Biochemist: This site on a DUF7795 domain-containing protein mixes acidic side chains, exposed hydrophobic groups and polar loop backbone. A binder has to cover the greasy parts without stranding the polar ones.

The target is: METMEDKSIFDLEKEILNKFRDFMTRFTKIDELGTAGSKLLSGFQQALEFIRKPPIDTSSKLVNSIIKANETERLKSYVNFEFKNRKDVNQNATNLGSCKHGLLLQIRQVKVVLDELEDIQANVRNVMQSIHGKLSSLSDTDIDFKMNEQAIYNDLDDENTAFCHSGSTDVTTTKVKKNTDSTHLAALMVSIYGMVQQDYLMQDRIVSALDLNVSSEELESYCLMWSLRPFINDELVHEAWKYIH

The starting 94-residue minibinder is: MTEKEREEFKLAKELARAMQKLKEKIEIVEKESPEEAKKLKKLLADAKKAFRPLYEFVAIFNGGKKLANKSGLPPSVIMAIAEYQLEKIKEALS

Structural biologist: The complexes are computed models, so every structure and binding outcome here is a prediction, not a measurement. Residues numbered above 200 are the target's and the others we discuss are the binder's. Each round is compared with the parent, the best design so far.

Biochemist: Rate alanine 45 to asparagine with lysine 48 to serine: positive, negative or null for affinity?

Structural biologist: Strongly negative, by prediction, with no reliable docking. In the parent's second helix, Ala45 touches Glu235, while Lys48 pairs with Asp234 and hydrogen-bonds to the backbone of Leu228, Arg229 and Ile232. Serine is probably too short for that network, though Asn45 may share the blame.

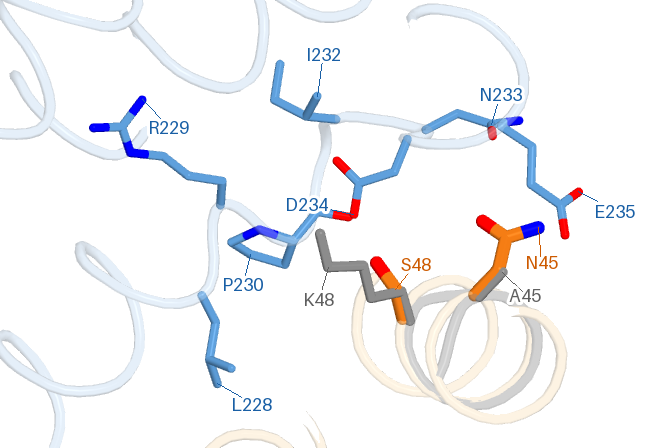
Ser48 and Asn45 are overlaid on the parent's pose near target Leu228, Asp234 and Glu235, with old side chains gray, new ones orange and target residues blue. Each close-up shows one of several predicted models, with close polar atoms joined by dashes; the discussion ignores those that don't recur across predictions.

Biochemist: Does arginine 52 to tyrosine with phenylalanine 61 to histidine improve binding, or is it a liability?

Structural biologist: It's a serious predicted liability, leaving no convincing complex. Arg52 normally bonds to Pro230's backbone and lies against Phe231, while Phe61, in a loop, covers Ser221 and Met225. Losing either arginine's reach or phenylalanine's nonpolar face could be responsible.

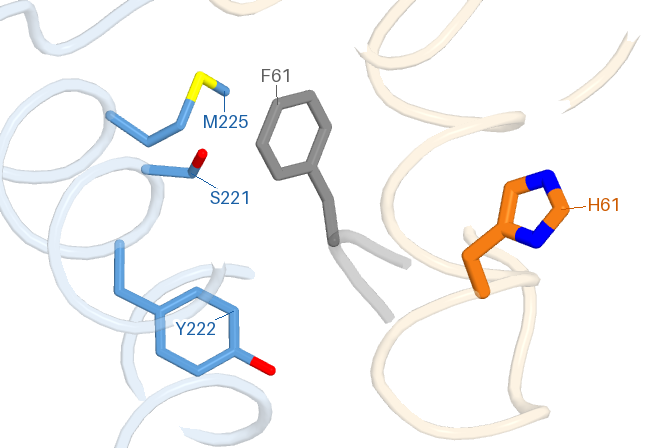
Phenylalanine 61 to histidine is overlaid on the parent's pose beside target Ser221, Tyr222 and Met225.

Biochemist: Can you tell me whether methionine 19 to isoleucine with phenylalanine 51 to valine damages the interface?

Structural biologist: Binding is expected to hold about level, so the parent stays. Ile19 still meets Leu228, and Val51 keeps Met225 but loses Pro230. Other contacts shift, with Lys13 gaining a salt bridge to Glu220 and Lys23 losing its bond to Ser227. Staying hydrophobic may be enough here.

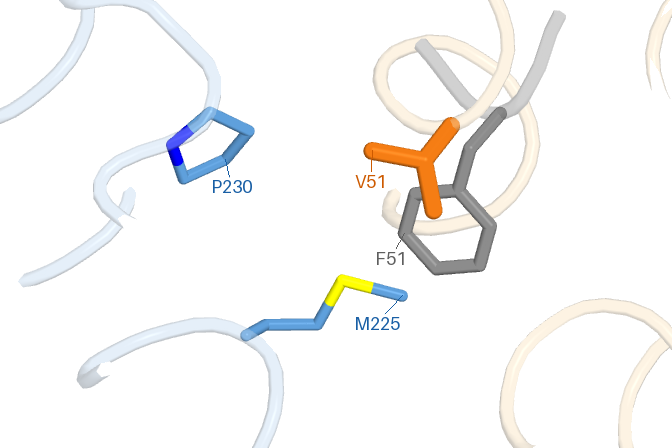
Phenylalanine 51 to valine is shown with target Met225 and Pro230.

Biochemist: Hypothetically, would phenylalanine 51 to aspartate make binding worse or better?

Structural biologist: Far worse in the model, which cannot place the binder reliably. Since valine is tolerated, the likely trouble is burying a charge against nonpolar Met225 and Pro230, more than losing the ring.

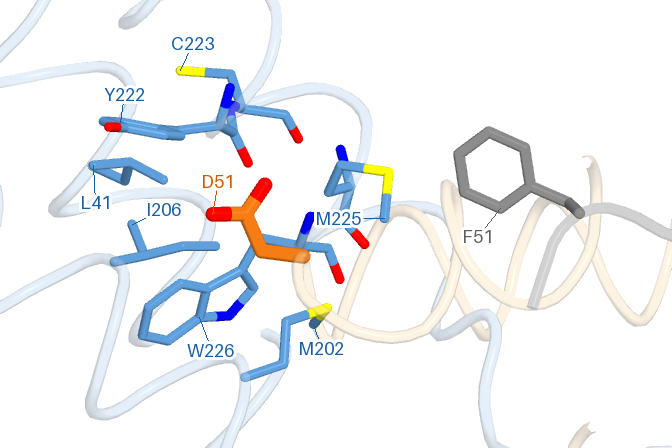
Phenylalanine 51 to aspartate is overlaid on the parent's pose with target Met202, Tyr222, Met225 and Trp226.

Biochemist: Label lysine 48 to tyrosine with isoleucine 60 to tyrosine as gain, loss or neutral.

Structural biologist: A large predicted loss, with no dependable binding mode. Tyrosine cannot supply Lys48's charge to Asp234, and it may crowd the loop where Ile60 rests on Glu218. Both variants lacking Lys48 fare badly, but neither isolates it.

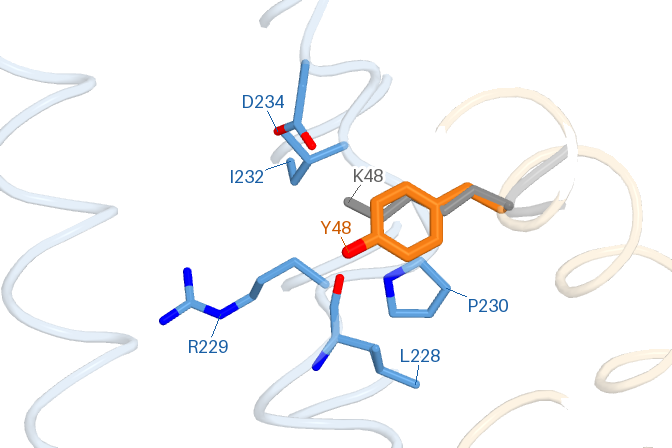
Lysine 48 to tyrosine is overlaid on the parent's pose near target Leu228, Arg229, Ile232 and Asp234.

Biochemist: True or false: alanine 16 to tryptophan makes a weaker binder.

Structural biologist: True, it is predicted to be much weaker, and its placement becomes uncertain. Ala16, on the first helix, sits against Leu224, where a large, rigid indole probably cannot fit.

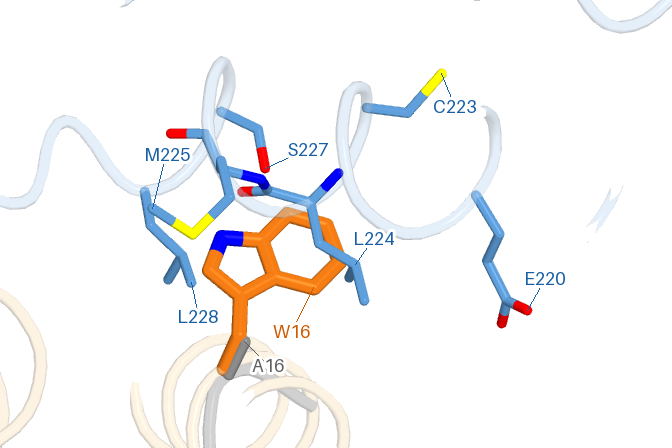
Alanine 16 to tryptophan is overlaid on the parent's pose near target Glu220, Leu224 and Met225.

Biochemist: How would you rate methionine 19 to valine with arginine 52 to leucine?

Structural biologist: Strongly negative, by prediction, and no credible complex emerges. Valine offers Leu228 less surface, and leucine's side chain cannot hydrogen-bond to Pro230's backbone. Either could matter.

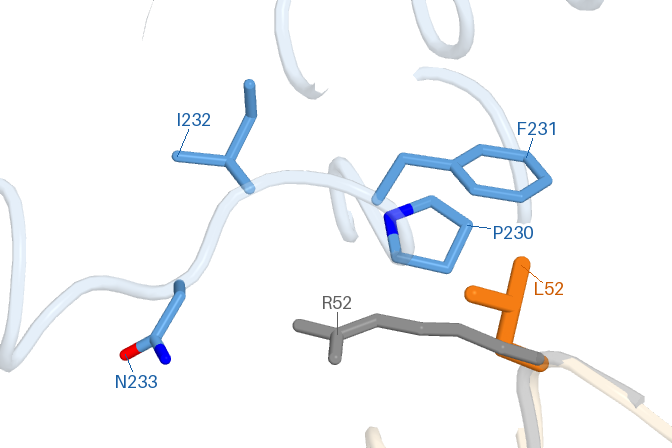
Arginine 52 to leucine is overlaid on the parent's pose beside target Pro230 and Phe231.

Biochemist: Is tyrosine 55 to leucine an improvement or a liability?

Structural biologist: Neither; it's modelled as neutral and isn't kept. Tyr55, on the second helix, contacts Met202, Met225 and Phe231. Leucine touches Met225 and Pro230, while Phe61 picks up Met202, which may compensate.

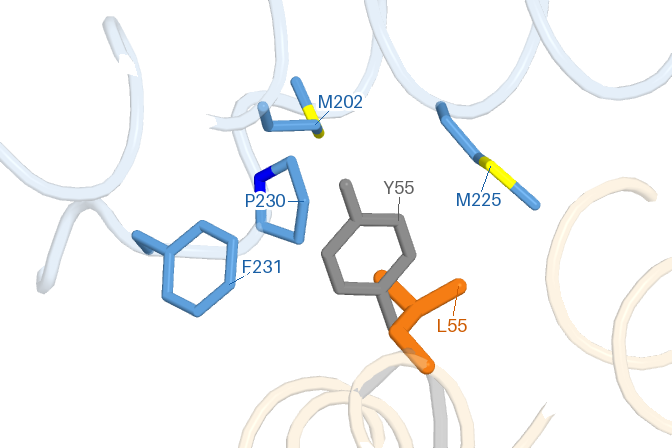
Tyrosine 55 to leucine is shown with target Met202, Met225, Pro230 and Phe231.

Biochemist: Does phenylalanine 57 to isoleucine with isoleucine 60 to valine damage the interface?

Structural biologist: No, predicted binding benefits, and this becomes the parent. Position 57 has no consistent target contact before or after. Val60 stays against Glu218 but loses the backbone hydrogen bond to Tyr222, so the contacts don't explain the gain.

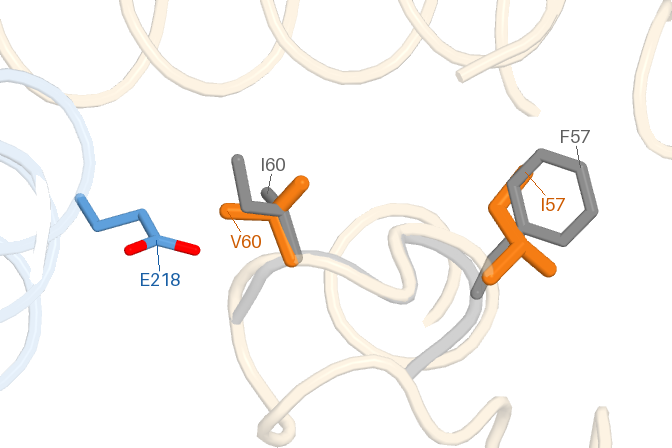
Isoleucine 60 to valine and phenylalanine 57 to isoleucine are shown with target Glu218.

Biochemist: Would lysine 13 to valine make it worse or better?

Structural biologist: Far better, by prediction, and it carries forward. This first-helix position trades a salt bridge with Glu217 for packing against it. Phe9 gains Glu218, although Gln20 loses its bond to Ser227. An exposed salt bridge often earns little in water, so a compact nonpolar group may seat the helix better.

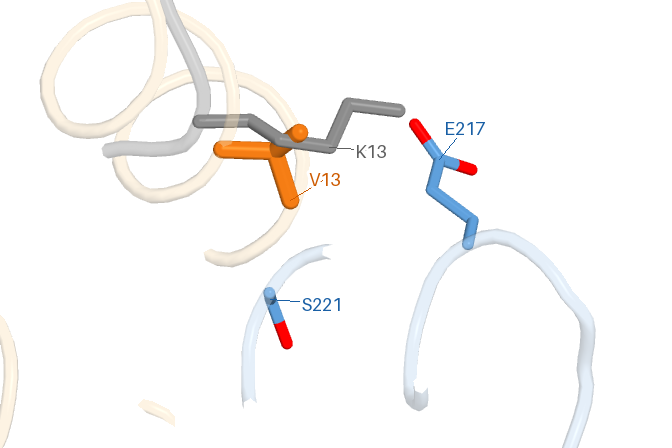
Lysine 13 to valine is shown with target Glu217 and Ser221.

Biochemist: Gain, loss or neutral for arginine 17 to isoleucine with arginine 52 to tyrosine?

Structural biologist: A large computed loss, without a trustworthy docking. The mutations remove the arginines that pair with Glu220 and bond to Pro230's backbone, respectively. Every replacement of Arg52 has fared badly, though always alongside another mutation.

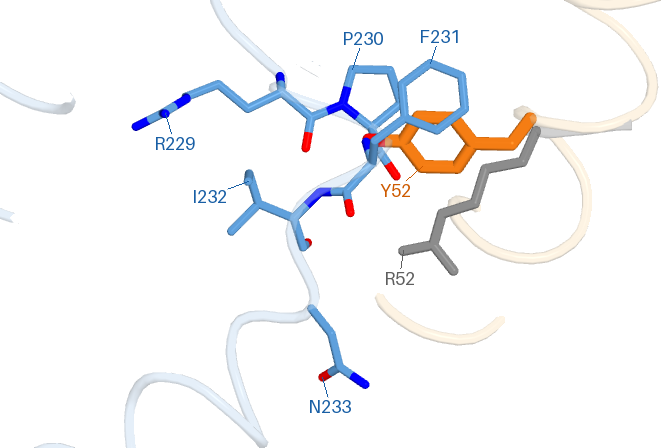
Arginine 52 to tyrosine is overlaid on the parent's pose near target Arg229, Pro230 and Phe231.

Biochemist: True or false: phenylalanine 9 to lysine with methionine 19 to valine weakens binding.

Structural biologist: True, and greatly, in the model. Lys9 keeps Glu217 but loses Glu218, and forms no salt bridge with either. Val19 still touches Leu228, while Val13 slips off Glu217 and Gln20 off Leu224. The first helix seems less well seated, through either mutation or both.

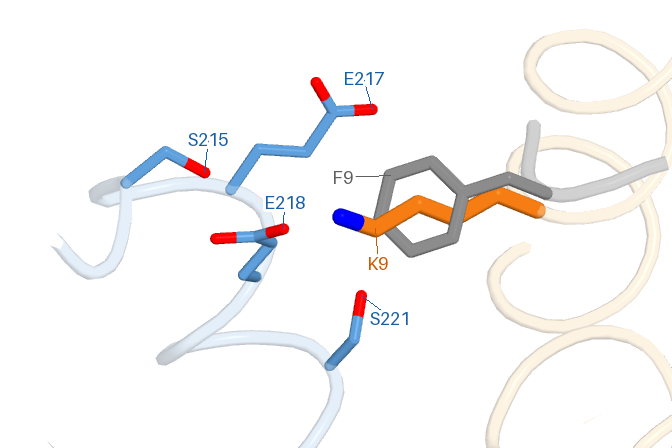
Phenylalanine 9 to lysine is shown with target Glu217, Glu218 and Ser221.

Biochemist: Rate valine 13 to tyrosine with lysine 23 to threonine.

Structural biologist: Strongly negative for predicted affinity. Tyr13 leaves Glu217, hydrogen-bonds to Glu220 and touches Ser221 and Leu224, but Arg17's salt bridge to Glu220 disappears. Thr23 loses lysine's bond to the Ser227 backbone and only grazes Leu228. The new contacts apparently cannot repay those losses, and neither mutation can be singled out.

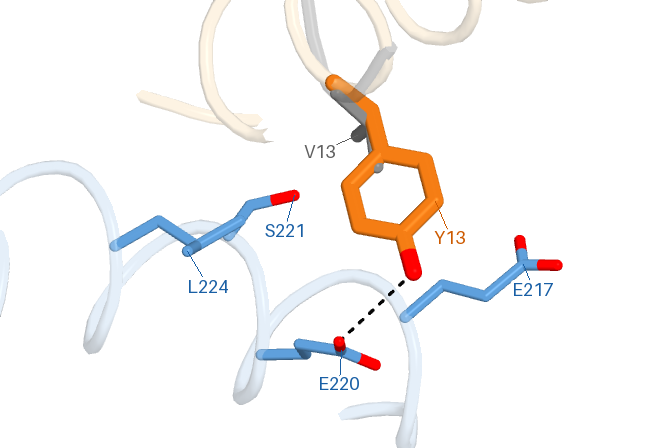
Valine 13 to tyrosine is shown with target Glu217, Glu220, Ser221 and Leu224.

Biochemist: Does phenylalanine 9 to leucine improve binding, or is it a liability?

Structural biologist: It's a major predicted liability. Leu9 makes no lasting contact where the ring covers Glu217 and Glu218. Val13 also loses its packing against Glu217, as does Arg52 against Pro230. Hydrophobicity alone seems insufficient without the ring's reach and broad face.

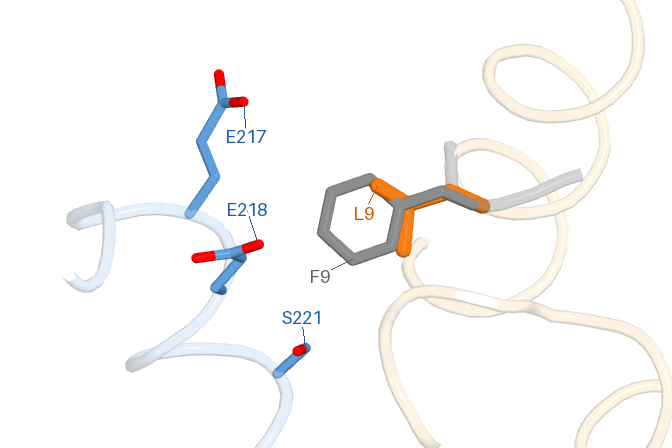
Phenylalanine 9 to leucine is shown with target Glu217, Glu218 and Ser221.

Biochemist: Can you tell me whether valine 13 to isoleucine with alanine 16 to leucine damages the interface?

Structural biologist: Binding is expected to benefit, and both are kept. Ile13 extends from Glu217 to Glu220 and Ser221, and Leu16 from Leu224 to Ser221 and Met225. Phe9 also gains Ser221, and Lys23 gains Leu228. Together, these moderate enlargements probably fill spare room without the crowding suspected for Trp16.

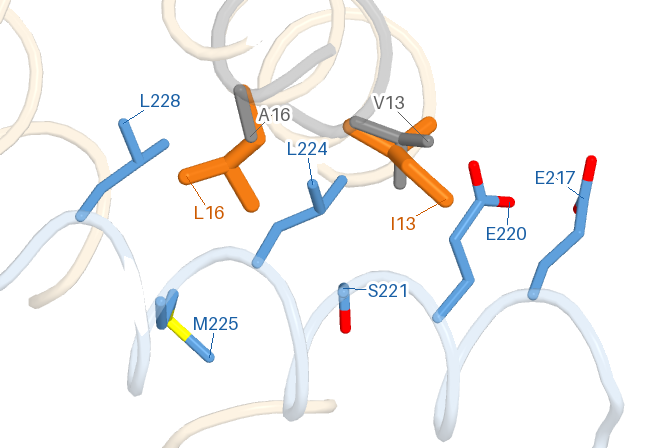
Alanine 16 to leucine and valine 13 to isoleucine are shown with target Glu217, Glu220, Ser221, Leu224 and Met225.

Biochemist: Which design is best overall?

Structural biologist: That one, carrying Ile13, Leu16, Ile57 and Val60. Its predicted binding is far better than the start's, and its interface is confidently modelled.

Its sequence is: MTEKEREEFKLAIELLRAMQKLKEKIEIVEKESPEEAKKLKKLLADAKKAFRPLYEIVAVFNGGKKLANKSGLPPSVIMAIAEYQLEKIKEALS

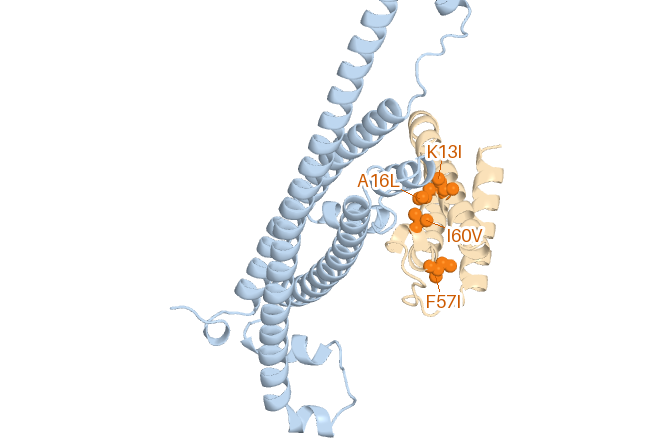
The whole complex shows the target in pale blue and the binder in pale orange, with side chains that differ from the start as orange spheres.

Biochemist: So what does this target want from a binder?

Structural biologist: The predictions favor nonpolar packing along the target's helix, even beside its glutamates: phenylalanine at 9, valine or isoleucine at 13, and leucine at 16 alongside Ile13. Hydrophobic residues at 19, 51, 55 and 61 cover the patch around Met225 and Leu228, with smaller ones tolerated at 51 and 55. Ile57 and Val60 are favored as a pair.

They also favor keeping long, positive side chains: Arg17 for Glu217 and Glu220, Lys48 for Asp234 and nearby backbone, and Lys23 and Arg52 for backbone hydrogen bonds, although that evidence comes from paired mutations. They argue against aspartate at 51, tryptophan at 16 and giving up the ring at 9.